# Reading a nanobody interface, one change at a time

Target, Cx9C motif-containing protein 4, mitochondrial, from Pezizomycotina (possibly one domain of it): MALERDLQTDPPCHPRALTGITDCLTRNGFDEAKCTRYVDALYECCQAFYKKNGDEATTVSCPKASLLRLKMEQREKAKQ
Starting binder, a nanobody of 112 residues: EVQLVESGGGLVQAGGSLRLSCVASGIIIGRHILAWYRQPPGNERDWVATITPSGTKYADSVKGRFTVSRDNAKNTLYLQMNSLEPEDTATYYCWDILFGIWGQGTLVTVSS

Predicted structure:
Amino acid sequence: MALERDLQTDPPCHPRALTGITDCLTRNGFDEAKCTRYVDALYECCQAFYKKNGDEATTVSCPKASLLRLKMEQREKAKQ
Amino acid sequence: EVQLVESGGGLVQAGGSLRLSCVASGIIIGRHILAWYRQPPGNERDWVATITPSGTKYADSVKGRFTVSRDNAKNTLYLQMNSLEPEDTATYYCWDILFGIWGQGTLVTVSS
Repeated sequence: MALERDLQTDPPCHPRALTGITDCLTRNGFDEAKCTRYVDALYECCQAFYKKNGDEATTVSCPKASLLRLKMEQREKAKQ
Repeated sequence: EVQLVESGGGLVQAGGSLRLSCVASGIIIGRHILAWYRQPPGNERDWVATITPSGTKYADSVKGRFTVSRDNAKNTLYLQMNSLEPEDTATYYCWDILFGIWGQGTLVTVSS
């Protein structure tokens, strides 16, 4: 539900890229380590964007599909 | 392709100034959250500053001496470094938080 709304913004995934990450950084003294879950939330939106629109689609909010997959793998490994 | 390319590093005397540039391609700098980090020789990367669309925050060690700005027409992020000290010697990196991309770095050496 929230994910579908974020896919429909202009640009797609913009609320997670700007509002979520910026707010977290501001609250946490710009310590990126405290905001990793907000970057993960952006990447979830980006993954859904590519699933819906194909890997050749673009949004300024998301890395290209191949980089996204690499980053999500790296971040998932870091959680273990 | 997304790329961040730093330039402007070099050797400078203590008390001097340098301006570093980070030219971006594949992103729109004004729509992203970007940061400068630096890595002193033999040490970990240290945060220097972050710029968001709503403002800029600096590490205490550089506050008042360093200024971040961007030129959206050139898609370029700048770091103006004034009153340089030998402790500022490091490789300086541009970082895009959204895409998790580093530039190659540019070396700044501050001699006493």

Residues are numbered sequentially along each chain as shown, not by an antibody scheme. The target's family is named for pairs of cysteines spaced nine residues apart.

The site on the target combines two surfaces. Helices offer a mostly greasy face, with A17, L18, I21, L25, V39 and L42, plus the acidic E32. Loops add F30 on one side and the stretch V60, S61, C62, P63 and K64 on the other. The binder meets them with its three CDR loops and a few framework residues.

Every structure and every outcome here is computed; nothing has been measured in an assay. Each candidate alters the best design so far, which at first is the starting design.

## 1. L98N

L98 sits in CDR3. What happens when this greasy side chain becomes a polar amide of similar size?

Result: the predicted effect is positive, and N98 is carried forward. L98 packs on the target's A17 and L42. N98 gives up that packing, but its side chain hydrogen-bonds to the backbone of A17, while its own backbone keeps a hydrogen bond to Y43. H32 loses its bond to the backbone of V60. Probably the amide suits a polar backbone group that leucine cannot satisfy.

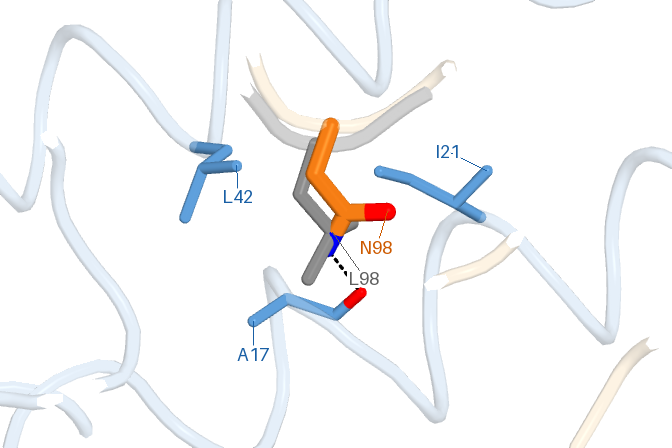
Close-up of L98N, with the old side chain gray, the new one orange, and target residues A17, I21 and L42 blue. Throughout, dashed lines are the polar contacts of just the one model drawn; the text goes by what most predictions agree on, which may be fewer bonds.

## 2. G100L

G100, also in CDR3, has no side chain. What does leucine do here?

Result: the change is predicted to be very harmful, so G100 stays. The glycine's backbone hydrogen-bonds to the target's K71. With leucine, the model no longer places this residue reliably. A likely reason is size: the added side chain needs room that glycine does not.

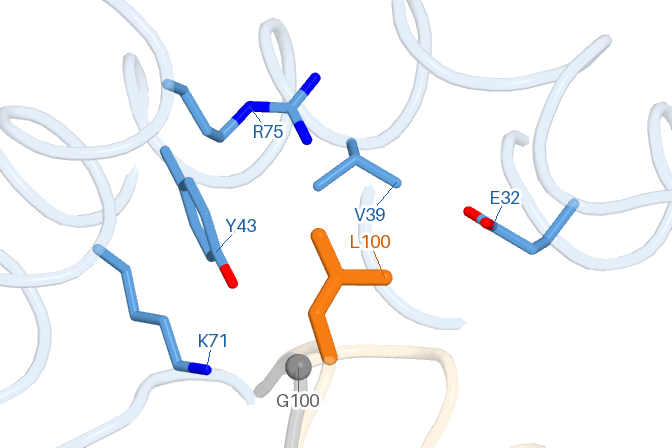
Close-up of G100L, with target residues E32, V39, Y43, K71 and R75.

## 3. R31L + I97L

R31 is in CDR1 and I97 in CDR3. What if both become leucine, one losing a positive charge and the other only changing shape?

Result: the modelled interaction gets stronger, and both changes are carried forward. Residue 31 packs on V60 before and after. Residue 97 keeps E32 and adds V39, while I33 loses its contact with T22. An uncharged side chain may suit V60 better than arginine does, but the changes arrive together, so neither earns the credit alone.

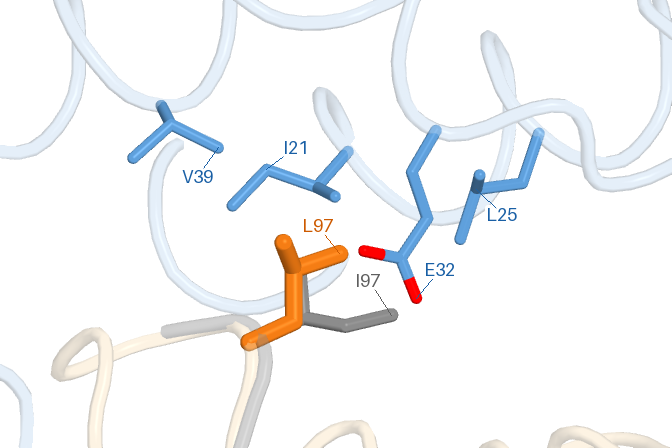
Close-up of I97L, with target residues I21, L25, E32 and V39.

## 4. T52L + F99V

T52 lies in CDR2 and F99 in CDR3. Can a larger greasy residue at one and a smaller one at the other serve the best design so far?

Result: the predicted effect is strongly negative, and neither change is kept. F99 packs on S61, C62 and P63; V99 holds only P63 and picks up L67. L52 keeps F30 but drops T22. Valine's smaller, non-aromatic side chain probably covers the loop less well, though the pair cannot separate the two effects.

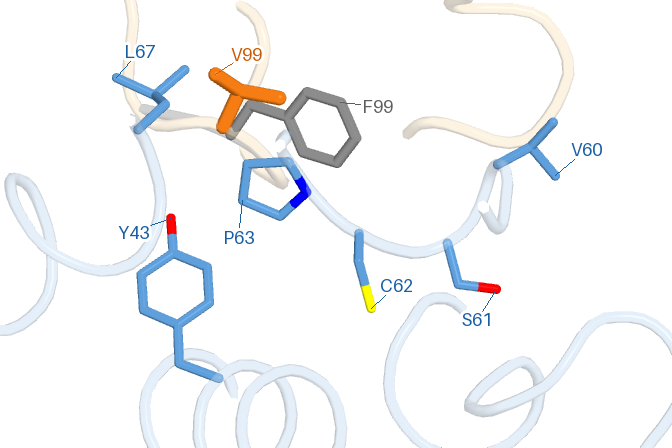
Close-up of F99V, with target residues Y43, V60, S61, C62, P63 and L67.

## 5. K57V + N98Y

K57 is in CDR2; N98 is the CDR3 residue from the first candidate. What if the lysine becomes valine and the asparagine a bulky tyrosine?

Result: the modelled interaction gets much weaker, and the best design so far is unchanged. K57 packs on G29 and F30, and N98 makes its hydrogen bonds to A17 and Y43. Neither replacement settles into a trustworthy position. Tyrosine may simply be too big for the asparagine's place, but the blame could be shared.

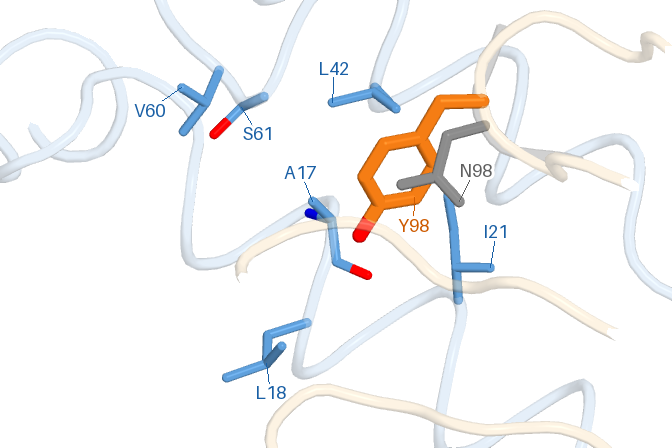
Close-up of N98Y, with target residues A17, L18, I21, L42, V60 and S61.

## 6. I33W

I33 sits in CDR1. Would a much larger aromatic ring work in its place?

Result: this change is predicted to be very harmful, and I33 remains. The isoleucine packs on I21 and L25, whereas W33 has no dependable placement. Size is the plausible culprit, since tryptophan is greasy too.

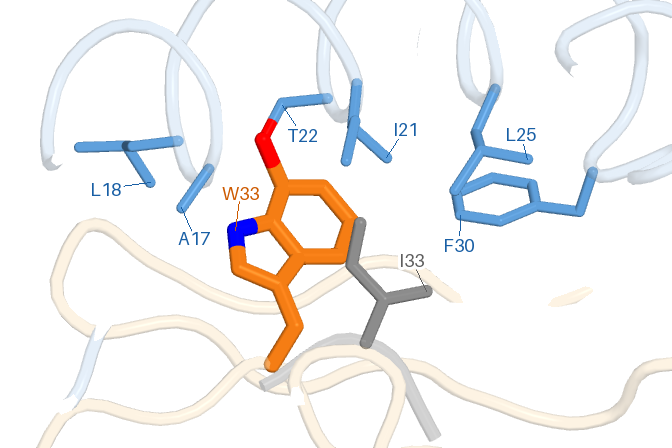
Close-up of I33W, with target residues A17, L18, I21, T22, L25 and F30.

## 7. L31Q + P53A

L31 is in CDR1, P53 in CDR2. What follows when one turns polar and the other shrinks?

Result: the predicted effect is negative, and both changes are dropped. L31 loses its packing on V60, and Q31 only grazes L18. P53 packs on L18, but A53 hardly reaches it. I28 also lets go of V60. Lost greasy contact fits the outcome, without saying which change matters more.

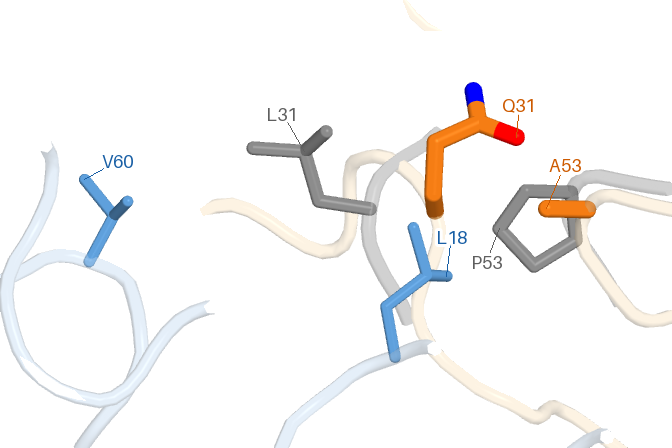
Close-up of L31Q + P53A, with target residues L18 and V60.

## 8. L31W

Here residue 31 changes alone. If leucine is greasy, is a bigger greasy residue an improvement?

Result: no, the modelled interaction gets much weaker, and L31 stays. W31 leaves V60 and makes only faint contact with L18, and I28 loses V60 as well. Tryptophan's bulk is probably a poor match for this spot.

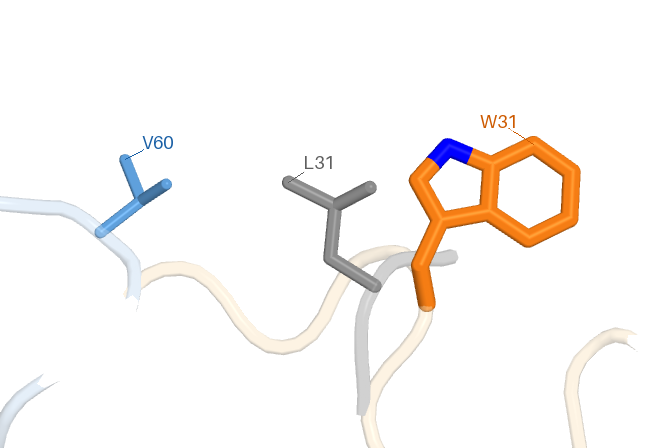
Close-up of L31W, with target residue V60.

## 9. P53V

Now P53 changes alone in CDR2. Does valine, also greasy and of similar size, do the same job?

Result: the change is predicted to be harmless, with essentially no difference, and the best design so far keeps P53. Both residues pack on L18. A modest greasy side chain seems to be enough here.

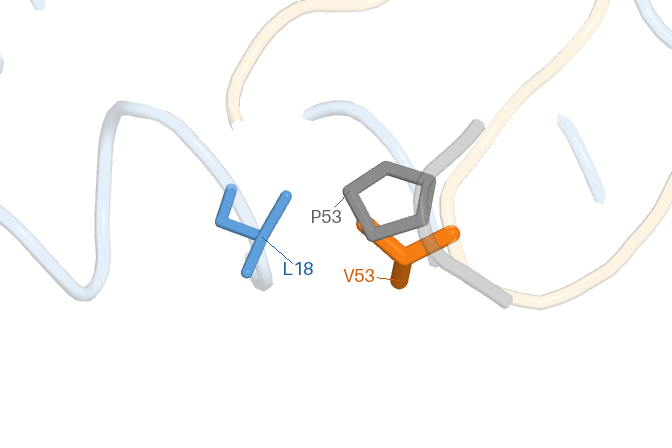
Close-up of P53V, with target residue L18.

## 10. I33E + T52H

What if I33 in CDR1 becomes a negatively charged residue while T52 in CDR2 becomes histidine?

Result: the predicted effect is strongly negative, and neither change is kept. I33 packs on I21 and L25, and T52 on T22 and F30; both replacements lack a reliable position. A charge facing greasy I21 and L25 is a likely problem, but the part played by H52 is unresolved.

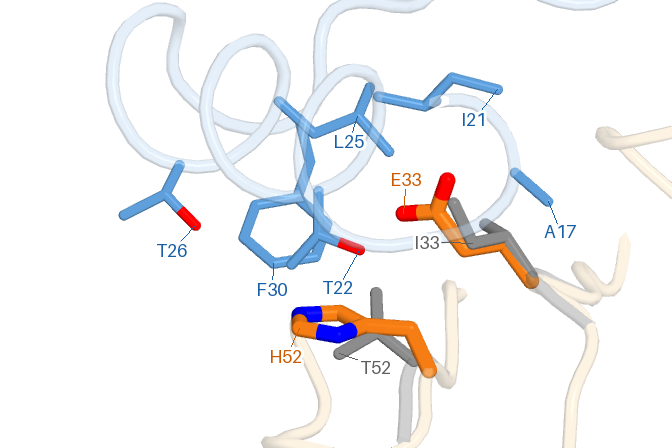
I33E + T52H laid onto the earlier design's pose, with target residues A17, I21, T22, L25, T26 and F30.

## 11. F99S

F99 now changes alone in CDR3, from a large aromatic residue to a small polar one. How much rests on it?

Result: a great deal, it seems, for the change is predicted to be very harmful, and F99 stays. Its packing on S61, C62 and P63 has no dependable replacement from S99. Serine is probably too small and polar to fill in for the ring.

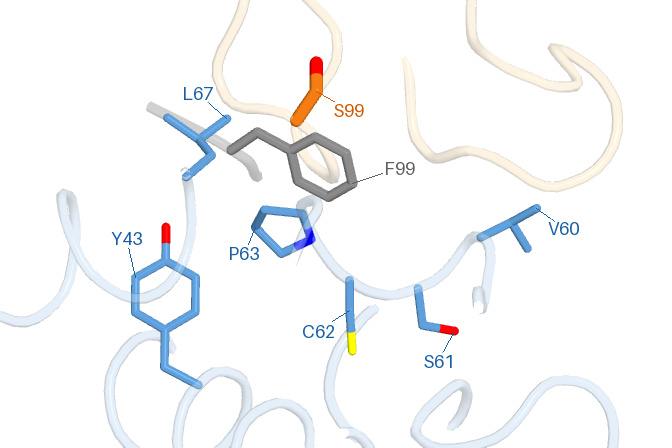
Close-up of F99S, with target residues Y43, V60, S61, C62, P63 and L67.

## 12. L31G + G100V

What if L31 in CDR1 loses its side chain and G100 in CDR3 gains one?

Result: the modelled interaction gets much weaker, and the best design so far stands. L31 gives up its packing on V60, G100 its backbone hydrogen bond to K71, and neither new residue is placed with confidence. As with leucine earlier, a side chain at 100 may need space that is lacking, though L31G could contribute.

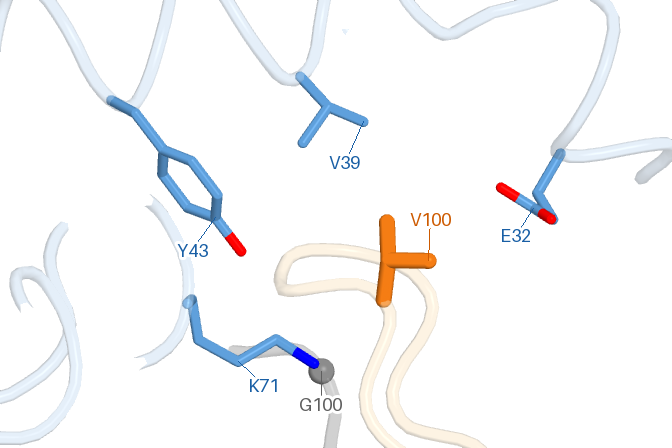
Close-up of G100V, with target residues E32, V39, Y43 and K71.

## 13. I33H + I101Q

I33 is in CDR1 and I101 in CDR3. Can both greasy residues turn polar?

Result: the predicted effect is positive, and both changes are carried forward. H33 packs on L18, I21, T22 and L25, and its side chain hydrogen-bonds to T22 and to T22's backbone. Q101 still packs on L67. L97 gains L25, while T52 loses T22. Histidine can plausibly pair ring packing with polar bonds, but the two changes are not tested apart.

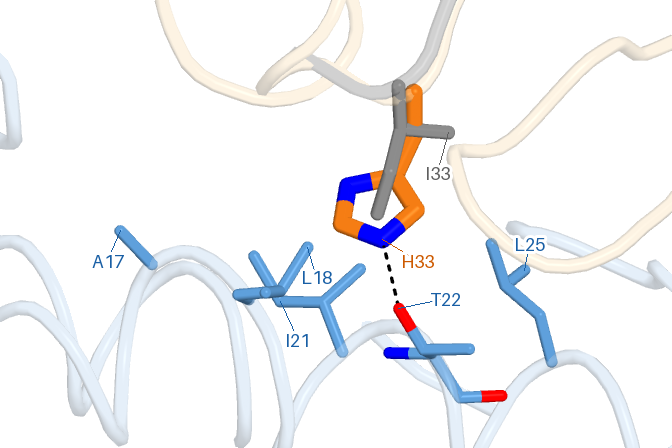
Close-up of I33H, with target residues A17, L18, I21, T22 and L25.

## 14. T52S + G55E

Both residues sit in CDR2. What if one side chain shrinks and a neighboring glycine gains a charge?

Result: the modelled interaction gets weaker, and neither change is kept. T52 packs on F30, which S52 scarcely meets, while E55 gains packing there. L31 gains V60, but H33 loses its bond to the backbone of T22. Serine's smaller size may cost contact; the share owed to E55 is unknown.

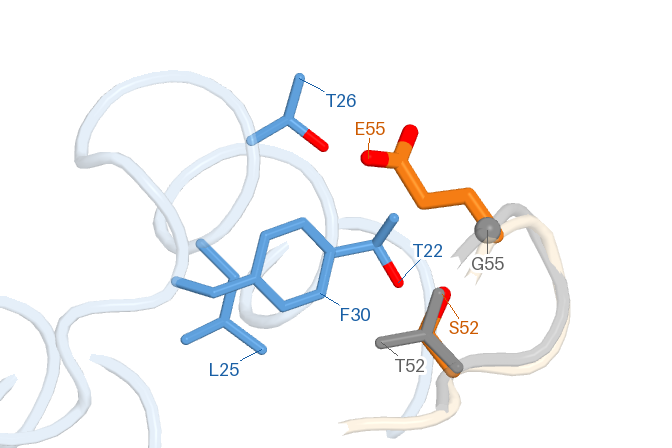
Close-up of T52S + G55E, with target residues T22, L25, T26 and F30.

## 15. L31F + F99W

What if L31 in CDR1 and F99 in CDR3 both become larger aromatic residues?

Result: the pair is predicted to be harmful, and both are dropped. F31 packs on H14 and V60, and W99 still packs on S61, C62 and P63. Q101, however, loses L67. These contacts alone do not account for the decline.

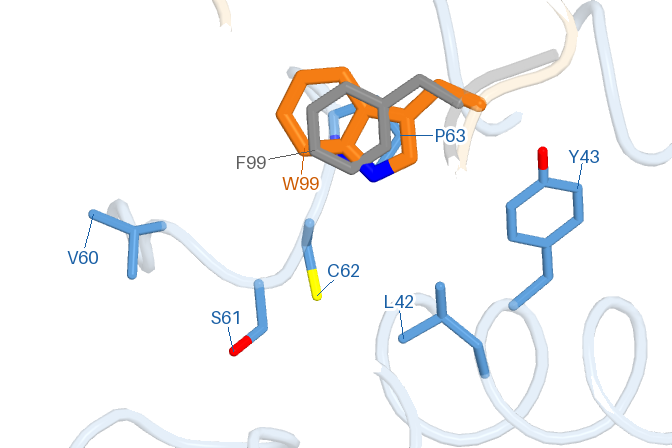
Close-up of F99W, with target residues L42, Y43, V60, S61, C62 and P63.

## 16. F99E + Q101W

Both residues are in CDR3. What if the aromatic one becomes acidic and the polar one becomes aromatic?

Result: the predicted effect is strongly negative, and the best design so far is unchanged. F99's packing on S61, C62 and P63 and Q101's on L67 both give way to uncertain placements. Glutamate lacks the greasy ring that F99 supplies, though W101 may also do harm.

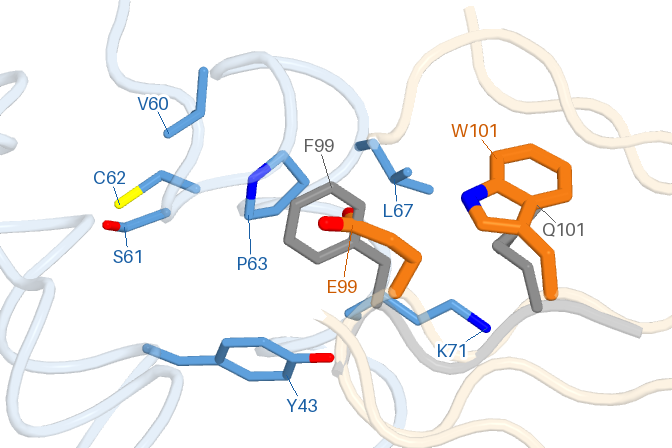
F99E + Q101W laid onto the earlier design's pose, with target residues Y43, V60, S61, C62, P63, L67 and K71.

## 17. S54T + L97Y

S54 is in CDR2, L97 in CDR3. What if the first gains a little bulk and the second becomes a large aromatic residue with a hydroxyl?

Result: the modelled interaction gets much weaker, and neither change is kept. Yet Y97 holds L25, E32 and V39, adds I21, and hydrogen-bonds to the backbone of E32 and C35. T54 packs on T22, while H33 loses L18. The contacts do not explain the result: more of them need not mean a better design.

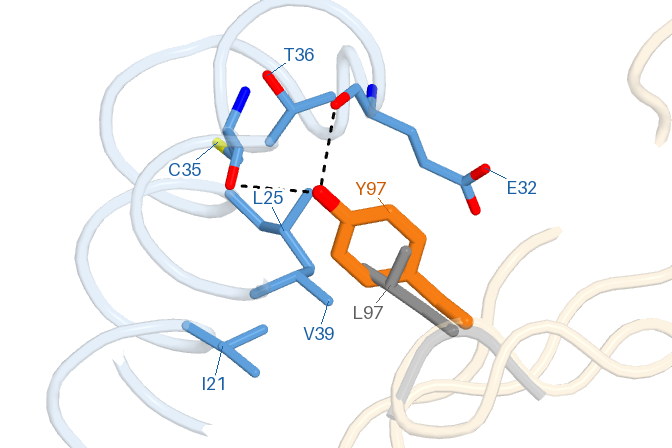
Close-up of L97Y, with target residues I21, L25, E32, C35, T36 and V39.

## The final design

The overall best is the thirteenth candidate, which carries R31L, I33H, I97L, L98N and I101Q. It is predicted to be far better than the start, with a confidently modelled interface.

Final binder: EVQLVESGGGLVQAGGSLRLSCVASGIIIGLHHLAWYRQPPGNERDWVATITPSGTKYADSVKGRFTVSRDNAKNTLYLQMNSLEPEDTATYYCWDLNFGQWGQGTLVTVSS

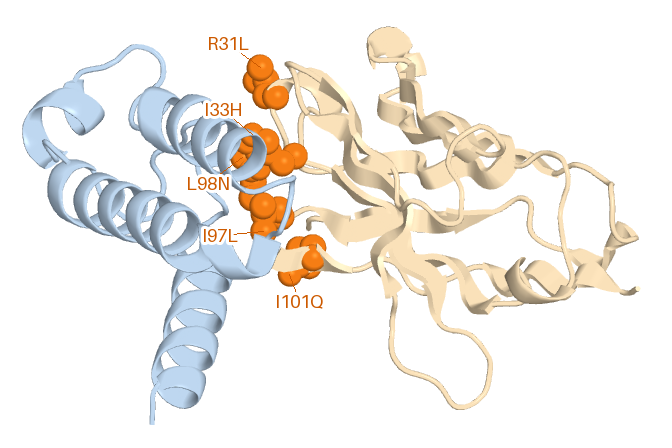
The whole final complex, target pale blue and binder pale orange, with side chains that differ from the start as orange spheres.

## What this target wants from a binder

The predictions favor a large aromatic residue at 99, against the target's S61, C62 and P63. Serine alone there is very harmful, and no replacement tried, even tryptophan, comes out ahead. They favor glycine at 100, whose backbone bonds to K71; leucine alone does great harm.

At 98 they favor asparagine, bonding to A17 and Y43. At 33 they favor histidine, which both packs and bonds around T22, over tryptophan or glutamate, although its gain arrives together with Q101.

Beside V60, leucine at 31 looks suitable and tryptophan does not; glutamine, glycine and phenylalanine fail only in company. Leucine at 97 accompanies a gain, and tyrosine a large loss, each with a partner change. A modest greasy residue at 53 suits L18. Threonine at 52 and lysine at 57, both packing on F30, are best left alone, though neither is tested singly.

The broad things to avoid are bulk where space seems short, charge against the greasy helix face, and judging a design by its number of contacts.